Scientist: The target is the KEOPS complex Pcc1-like subunit from Candidatus Bathyarchaeota archaeon, and the binder is a nanobody. Each chain is numbered sequentially from its first residue.
Target: MERVDPSGPVYAEITIDLPGDLADVMEGSLAPEVERPTSERSQVEVVAGEGKLVIRIKASDVAALRAAVNSYLRWVGAILDVVGSIE
Starting nanobody: QVQLQESGGGLVQAGDSLRLSCAASGRTSSIRIMGWFRQAPGKEREFVAASGYYTHYADSVKGRFTISRNNAKNTVYLQMNSLKPEDTAVYYCVARDKYTTGWDADYFDDAYWGQGTQVTVSS

A model of the two together, with the target as the first chain:
Amino acid sequence: MERVDPSGPVYAEITIDLPGDLADVMEGSLAPEVERPTSERSQVEVVAGEGKLVIRIKASDVAALRAAVNSYLRWVGAILDVVGSIE
Amino acid sequence: QVQLQESGGGLVQAGDSLRLSCAASGRTSSIRIMGWFRQAPGKEREFVAASGYYTHYADSVKGRFTISRNNAKNTVYLQMNSLKPEDTAVYYCVARDKYTTGWDADYFDDAYWGQGTQVTVSS
Repeated sequence: MERVDPSGPVYAEITIDLPGDLADVMEGSLAPEVERPTSERSQVEVVAGEGKLVIRIKASDVAALRAAVNSYLRWVGAILDVVGSIE
Repeated sequence: QVQLQESGGGLVQAGDSLRLSCAASGRTSSIRIMGWFRQAPGKEREFVAASGYYTHYADSVKGRFTISRNNAKNTVYLQMNSLKPEDTAVYYCVARDKYTTGWDADYFDDAYWGQGTQVTVSS
């Protein structure tokens, strides 16, 4: 059995390659959610640059991390669906 | 890459108002958040207010302080009304090139920081 040594918070980084200026659009679309999160158990940063969107998550535990990752990926998917529907 | 210059600090009496300004120069197109932290003597730096996608305030200043921002001038302002002696501190302008959830000073180590401006409120 592999043990995790949980002497501190847990982290995730999600990097998404996005064409053109879509990374910048995604960053702006996520900003409201980042700055007014529904959960106080995670700290999130979002930055776009050079065709990449980077989401960094610090959470108090694995359950909080999973919840935050799921929420942000769901929001990214929803925004991508909207962008695709207007092409 | 980004330089921040605060102005507007000074010595005032309790109940007075002050307006702080902070102008950013350099690579300002990357700035997403501008705001203010403060540090009283013998205390840790604490969040005051920020202008990002939304406006954010520390509970201790809510209703008394108003942050505003002129993006065309890359300048942020802090209108401080009904000043109290406990508002005495060095006020630091900050700028950050990313959106963020939290406002603890520890999360802003990678931000751009101004030199600070002294605000002293006498009773």
Every structure and every binding effect we discuss here is a computer prediction; nothing has been measured in a laboratory. The first mutant carries two neighbouring CDR2 substitutions, G52E and Y53F. How does it do?

Colleague: It ranks far lower than the starting design, which stays the best design so far. There, the binder's G52 only grazes the target's E35, while Y53 lies against A31 and P32 and its backbone hydrogen-bonds to E35. The mutant has no reliably predicted pose, so its new contacts can't be read. One plausible problem is that G52E brings a negative charge close to E35, which is also negative.

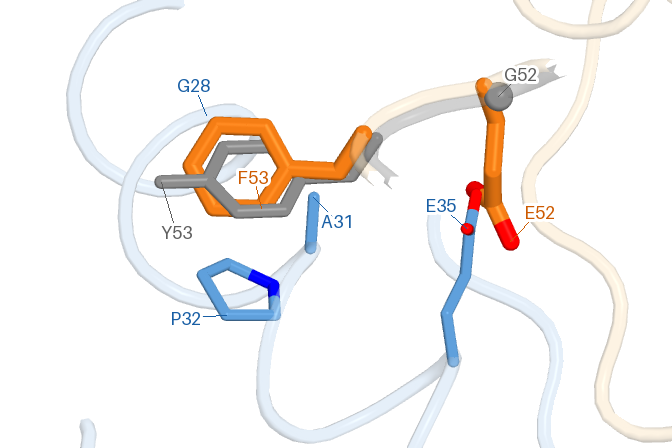
Close-up of G52E and Y53F, with the old side chains in gray, the new ones in orange and target residues G28, A31, P32 and E35 in blue. In every panel, a dashed line is a polar contact in that particular model; the text goes by what most predictions agree on, which may be fewer bonds.

Scientist: Suppose position 52 becomes aromatic instead: G52Y, together with Y99L in CDR3?

Colleague: The predicted effect is strongly negative, and the starting design is retained. Y52 does gain packing against A31 and E35 on the target. Y99 starts out against the helix residues E27, A31 and V34, with a backbone-to-backbone hydrogen bond to V46; L99 keeps all of that and adds packing on V46. Nearby, the T101 side chain loses its hydrogen bond to the V34 backbone and its packing on Q43. Those losses look small beside the drop, so the contacts don't fully explain it.

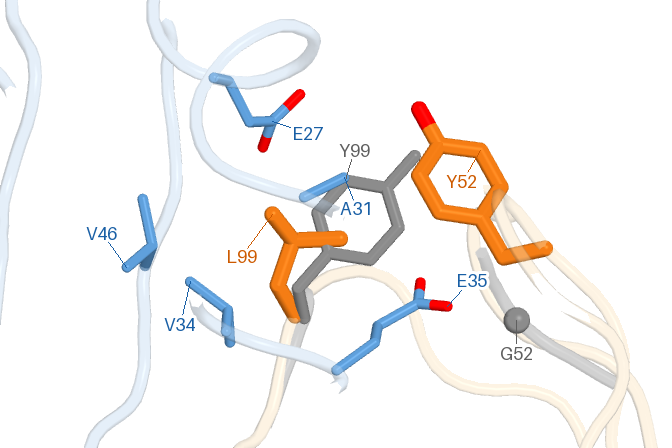
Close-up of G52Y and Y99L, with target residues E27, A31, V34, E35 and V46.

Scientist: Next, two CDR3 substitutions on the starting design, D97N and T101Y?

Colleague: The modelled interface deteriorates badly, so neither is kept. The T101 side chain hydrogen-bonds to the backbone of the target's V34 and V44 and packs on P37 and Q43. Y101 keeps the packing on P37 and the backbone pairing with V44, but loses the rest. D97 lightly touches E27 and V47, and N97 touches only V47. Tyrosine may simply be too large for the space threonine fills, though the mutant can't separate the two substitutions.

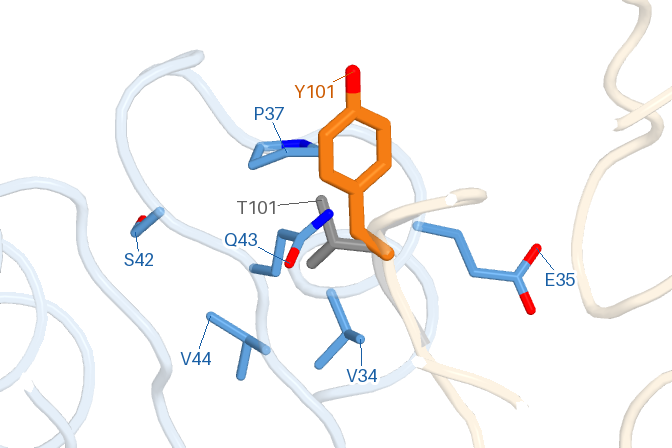
Close-up of T101Y, with target residues V34, E35, P37, S42, Q43 and V44.

Scientist: What about CDR2 again, with Y53H and Y54P?

Colleague: This mutant is expected to be a weaker binder, by a clear margin but not a huge one. The starting design remains the best design so far. H53 keeps the backbone hydrogen bond to E35 but no longer packs on A31 and P32. Y54 packs on P32 and R36 and has its own backbone hydrogen bond to E35; P54 barely reaches E35. The likely cost is the loss of two aromatic side chains from this patch, although their shares are unknown.

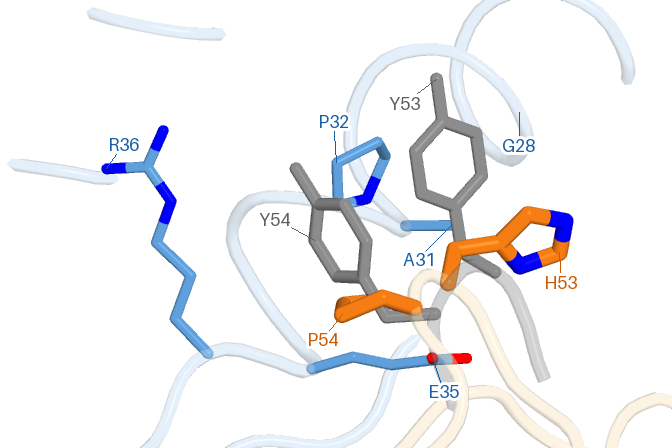
Close-up of Y53H and Y54P, with target residues G28, A31, P32, E35 and R36.

Scientist: Now a single, gentler substitution at position 101: T101S?

Colleague: It ranks about level with the starting design, so it isn't adopted. S101 keeps both its side-chain hydrogen bond to the V44 backbone and the backbone pairing there. It gives up the side-chain hydrogen bond to the V34 backbone and the packing on Q43, but packs on V34 and still on P37. Serine is small and keeps a hydroxyl, which probably explains why the swap is tolerated.

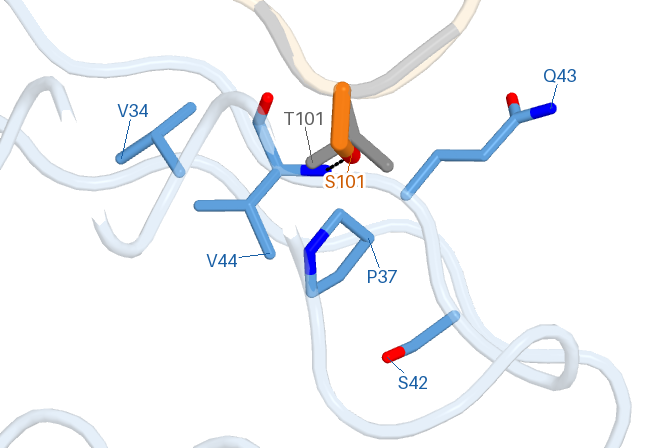
Close-up of T101S, with target residues V34, P37, S42, Q43 and V44.

Scientist: And if T101S comes with both its neighbours changed, as T100L, T101S and G102T?

Colleague: This one ranks higher, and all three substitutions carry forward in the new best design so far. T100 hydrogen-bonds to the target's Q43, whereas L100 packs on E45. G102 has a backbone hydrogen bond to Q43, and T102 packs on that residue instead. S101 now packs on V34, P37 and V44, and D104 gains a hydrogen bond to Q43. Y107 loses its contacts with K58. Since T101S alone is neutral, the gain seems to need L100, T102 or the combination, perhaps through the extra side-chain surface.

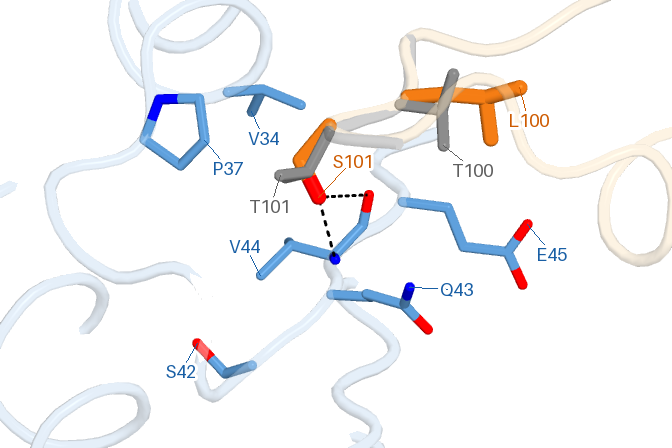
Close-up of T100L and T101S, with target residues V34, P37, S42, Q43, V44 and E45.

Scientist: Starting from that design, what do Y54D in CDR2 and D97S in CDR3 do?

Colleague: Together they are expected to reduce affinity sharply, and the best design so far is unchanged. In it, Y54 packs on P32, E35 and R36. D54 keeps the backbone hydrogen bond to E35 but loses that packing and puts a negative charge near E35. S97 loses D97's light touch on E27, and D104 drops its hydrogen bond to Q43. The pair alone doesn't show which substitution matters more.

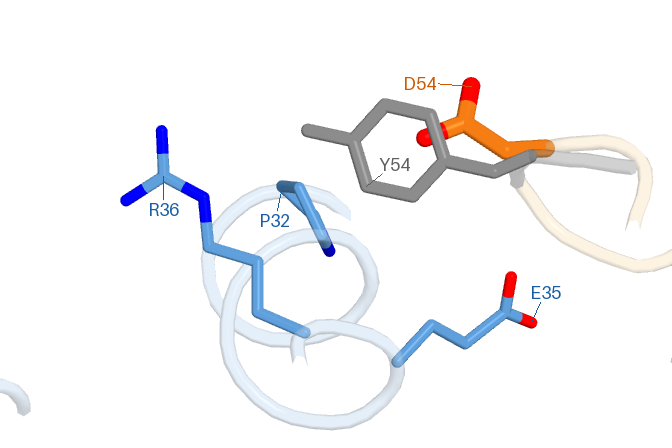
Close-up of Y54D, with target residues P32, E35 and R36.

Scientist: Would a positive charge at 54 behave differently? The mutant is Y54R with D104Y.

Colleague: It also ranks far lower, and nothing is carried forward. R54 still packs on E35, keeps the backbone hydrogen bond there and adds a side-chain hydrogen bond to the P32 backbone. However, it loses the packing on P32 and R36 and sits close to R36, which has the same charge. Y104 makes no steady contact with the target, where D104 hydrogen-bonds to Q43. Repulsion from R36 may contribute, but the two substitutions aren't separated.

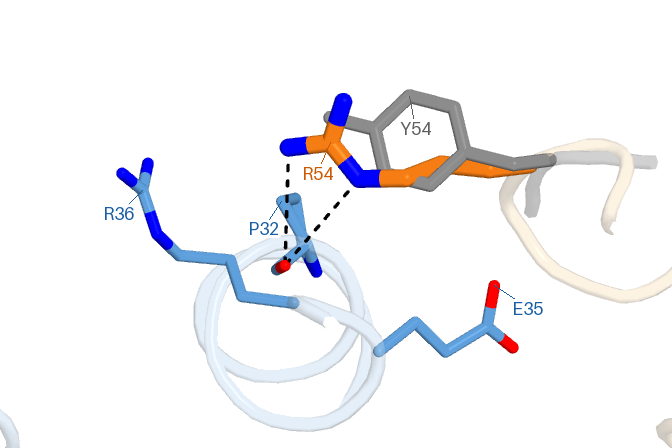
Close-up of Y54R, with target residues P32, E35 and R36.

Scientist: What if two CDR3 side chains shrink, with Y99V and L100A?

Colleague: The predicted effect is negative, so Y99 and L100 stay. V99 holds on to E27, A31 and V34, keeps the backbone pairing with V46 and even adds packing on E35. At position 100, leucine's packing on E45 fades to light touches around V34, E35, V44 and E45. S101 also stops packing on P37. Less side-chain surface against the target is a reasonable explanation, but it can't be assigned to one position.

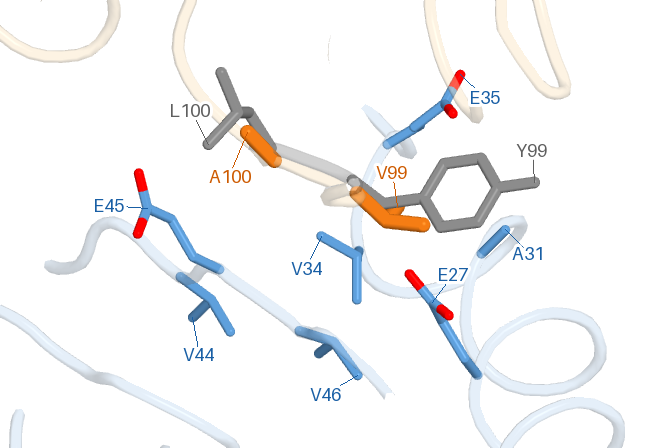
Close-up of Y99V and L100A, with target residues E27, A31, V34, E35, V44, E45 and V46.

Scientist: Y107N is a single substitution in CDR3. How does it fare?

Colleague: The modelled interface deteriorates, clearly though not drastically, and Y107 stays. Y107 packs on the target's Q43 and hydrogen-bonds to it; N107 barely touches it. The effects spread, too: L100 loses its packing on E45, S101 its packing on V44, and D104 its hydrogen bond to Q43. As nothing else changes, the loss belongs to this substitution, probably because asparagine lacks the broad aromatic ring.

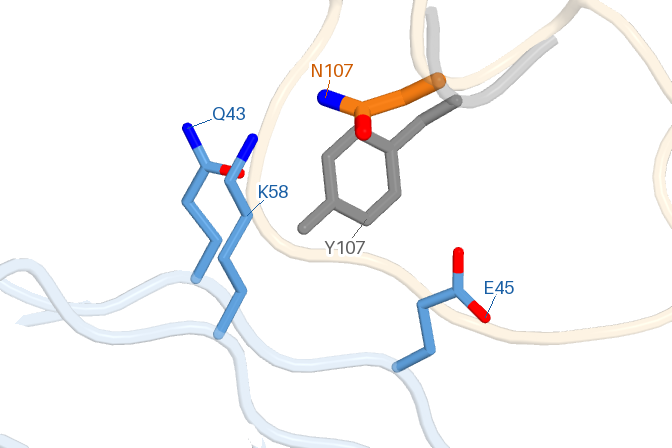
Close-up of Y107N, with target residues Q43, E45 and K58.

Scientist: Can we look at Y54D by itself, without D97S?

Colleague: There is no clear difference in rank, so the best design so far keeps Y54. D54 again loses the packing on P32, E35 and R36, keeps the backbone hydrogen bond to E35 and places like charges close together. K98 loses its salt bridge with E45, while R32 gains a side-chain hydrogen bond to the A48 backbone. Set against the earlier pair, this points to D97S as the damaging addition, at least alongside D54. D97's slight contacts don't explain why.

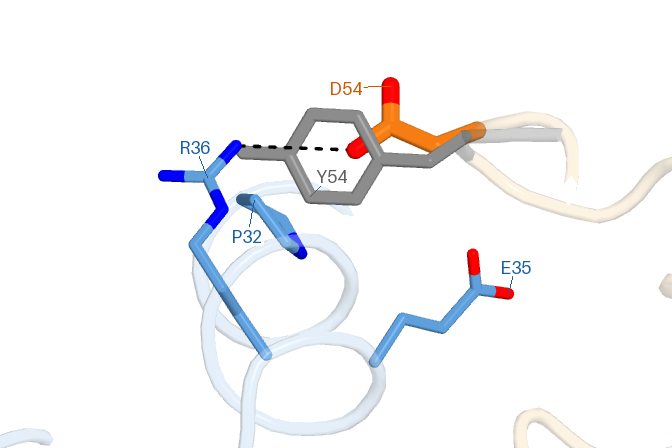
Close-up of Y54D, with target residues P32, E35 and R36.

Scientist: Then a single CDR1 substitution, I33Y?

Colleague: It is expected to be a much weaker binder, and I33 stays. That is surprising from the contacts: I33 barely touches E35, whereas Y33 packs on it and hydrogen-bonds to it. Y107 also gains a hydrogen bond to K58, while D104 loses its bond to Q43. The listed contacts don't account for so large a drop. Tyrosine's extra bulk may disturb the loop, but that is only a guess.

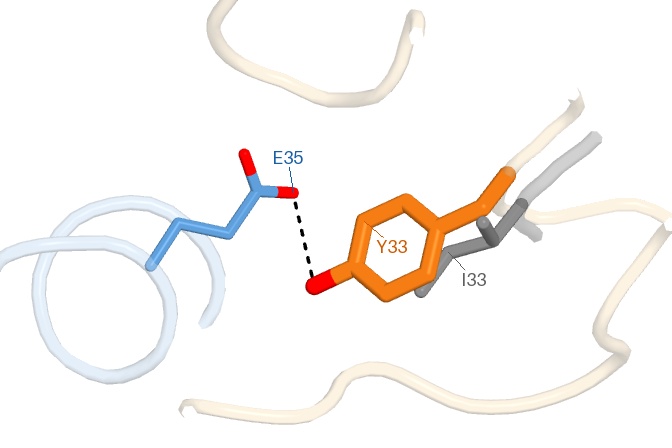
Close-up of I33Y, with target residue E35.

Scientist: What about three at once: Y53Q, Y54F and Y99R?

Colleague: The mutant ranks far lower, and all three tyrosines remain. Q53 keeps Y53's contacts and adds packing on E35, and F54 keeps every contact Y54 makes. R99 gains a salt bridge with E27 and keeps the backbone pairing with V46, but no longer packs on V34. A charged side chain may suit the nonpolar surface of A31 and V34 less well than tyrosine does, though no single substitution can be blamed.

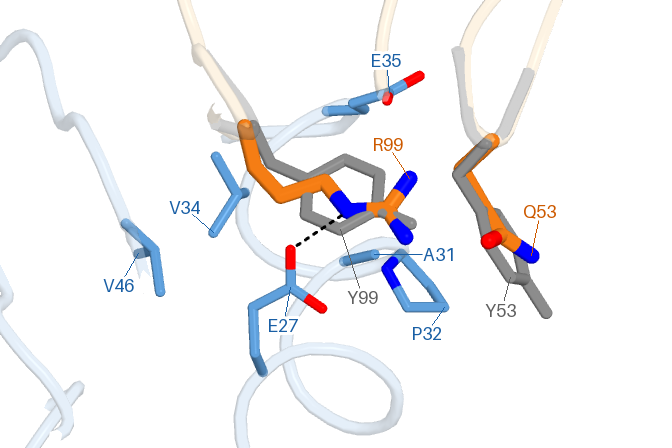
Close-up of Y53Q and Y99R, with target residues E27, A31, P32, V34, E35 and V46.

Scientist: And Y54E, Y99V and Y107S together?

Colleague: The predicted effect is strongly negative, and the best design so far stands. No dependable pose emerges, so there are no new contacts to compare. What is at stake is Y54's packing on P32, E35 and R36, Y99's on E27, A31 and V34, and Y107's contacts with Q43. Removing three aromatic side chains at once plausibly weakens the whole surface.

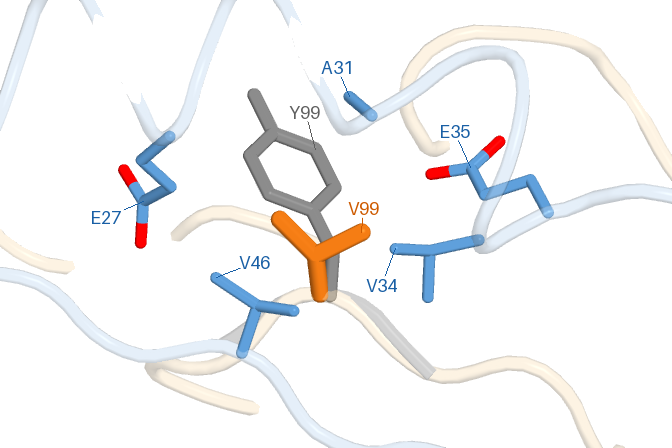
Close-up of Y99V, with target residues E27, A31, V34, E35 and V46.

Scientist: Another triple, reaching into CDR1: R32S, Y53D and Y54R?

Colleague: It is expected to reduce affinity severely, so none of it is adopted. Again the model settles on no trustworthy pose. In the best design so far, R32 forms a salt bridge with the target's E27, and the two tyrosines cover A31, P32, E35 and R36. Serine has no charge to offer E27, which is one likely loss among three that can't be told apart.

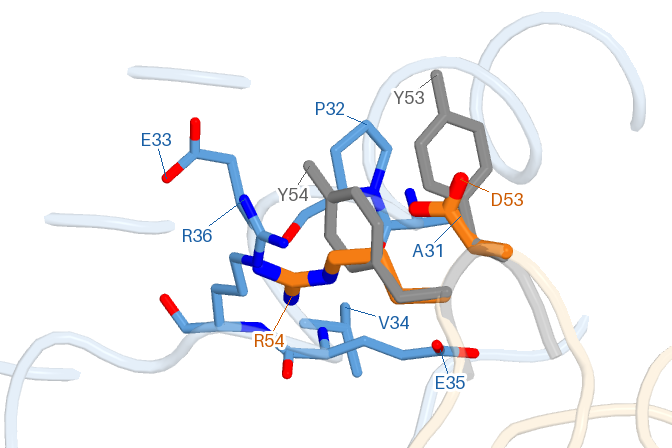
Close-up of Y53D and Y54R, with target residues A31, P32, E33, V34, E35 and R36.

Scientist: Here is a more conservative-looking set: D97E, Y99F and L100F?

Colleague: Despite appearances, it ranks far lower, and the best design so far is kept. E97 touches E27 and V47 as lightly as D97 does. F99 keeps Y99's contacts and adds packing on E35, and F100 still packs on E45. Y107 gains a hydrogen bond to K58, while D104 loses the one to Q43. These contacts don't explain the result, and the three substitutions aren't separated.

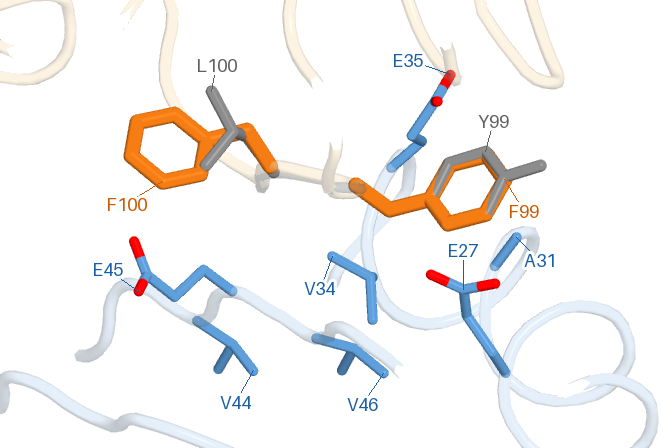
Close-up of Y99F and L100F, with target residues E27, A31, V34, E35, V44, E45 and V46.

Scientist: How about R96K with Y107W, both in CDR3?

Colleague: The modelled interface improves, and both substitutions carry forward into a new best design so far. R96 barely touches E45, while K96 forms a salt bridge with it. Y107 contacts only Q43; W107 keeps that hydrogen bond and packing and extends over E45 and K58. Tryptophan's larger aromatic surface probably helps, but the credit has to be shared with K96.

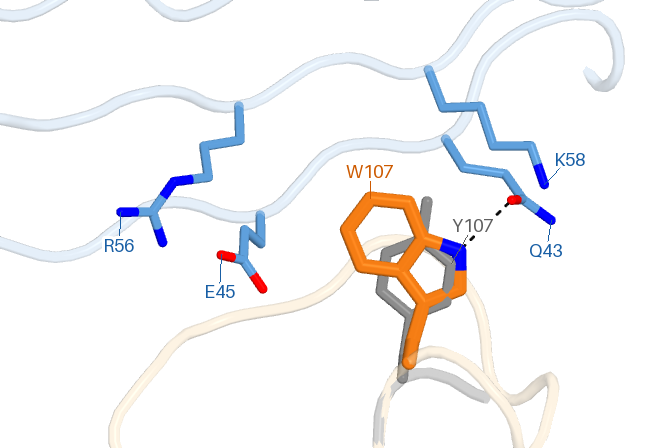
Close-up of Y107W, with target residues Q43, E45, R56 and K58.

Scientist: On top of those, what does K98G do?

Colleague: It ranks higher again, so G98 joins the best design so far. K98 packs on E45 and V47 but sits near R56, another positive charge. G98 only brushes E27, V46 and V47. Meanwhile W107 gains packing on R56, and Y99 packs on V34. As a single substitution, K98G earns the predicted gain, probably by relieving the repulsion with R56.

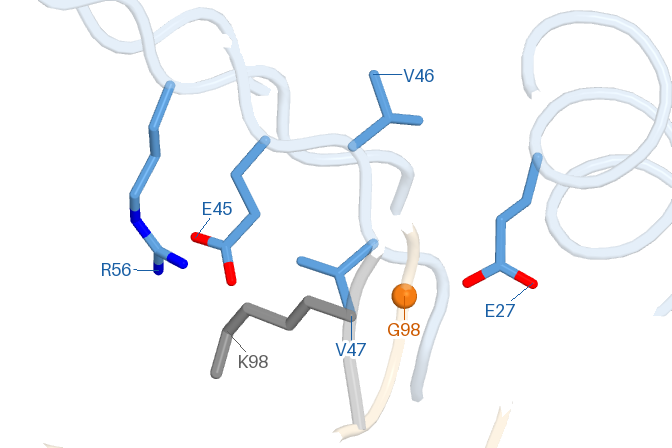
Close-up of K98G, with target residues E27, E45, V46, V47 and R56.

Scientist: Next on that design: Y54R, S101E and W107Y?

Colleague: This mutant is expected to be a far weaker binder, and nothing from it is kept. It has no reliable pose either. The contacts at risk are Y54's packing on P32, E35 and R36, S101's hydrogen bonds to V44, and W107's broad cover of Q43, E45, R56 and K58. Glutamate is larger than serine and charged, so it may not suit S101's snug position, but the three substitutions come as a package.

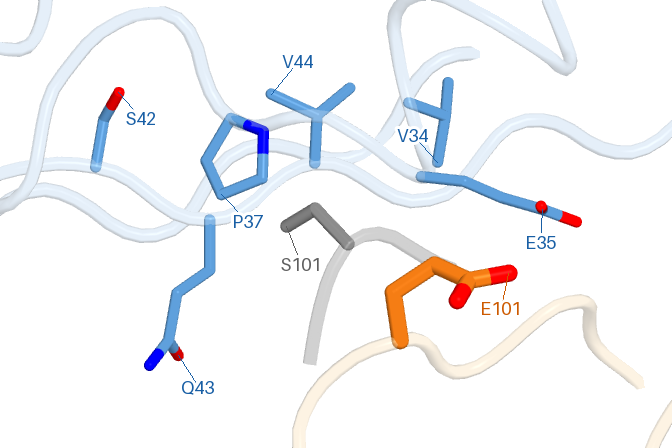
Close-up of S101E, with target residues V34, E35, P37, S42, Q43 and V44.

Scientist: That is the last mutant. Which design comes out on top?

Colleague: The one completed by K98G. It carries R96K, K98G, T100L, T101S, G102T and Y107W, and is predicted to be a far stronger binder than the starting design.
Final nanobody: QVQLQESGGGLVQAGDSLRLSCAASGRTSSIRIMGWFRQAPGKEREFVAASGYYTHYADSVKGRFTISRNNAKNTVYLQMNSLKPEDTAVYYCVAKDGYLSTWDADWFDDAYWGQGTQVTVSS

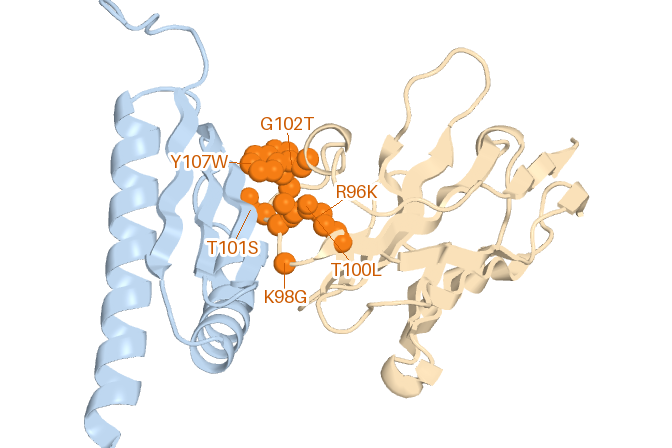
The whole final complex, with the target in pale blue, the binder in pale orange and the side chains that differ from the start as orange spheres.

Scientist: So what does this target want from a binder?

Colleague: The predictions favor an aromatic patch on the target's helix and a close-fitting CDR3 along its strand. On the helix side, Y53 and Y99 cover A31 and its neighbours, and R32 pairs with E27. Every mutant that changes one of these three ranks lower, but always with other substitutions, so their individual value is unproven. Y54 adds packing on P32, E35 and R36, yet aspartate alone is tolerated there. Arginine at 54 appears only in mutants that rank far lower.

Along the strand, position 107 wants a broad aromatic: asparagine alone is worse, and tryptophan arrives with a gain shared with K96. Position 101 wants something small with a hydroxyl, since serine matches threonine, while tyrosine and glutamate appear only in losing groups. L100 and T102 belong to a successful trio, and K96 offers E45 an opposite charge.

As for what to avoid, the clearest cases are a lysine at 98, close to R56, and a tyrosine at 33. D97 is best left alone, even though its contacts don't say why. Position 52 also looks safest as glycine, though both of its substitutions were tried in company. The broader lesson is that added contacts don't guarantee a better prediction: I33Y gains them and still ranks far lower, while K98G gives some up and ranks higher.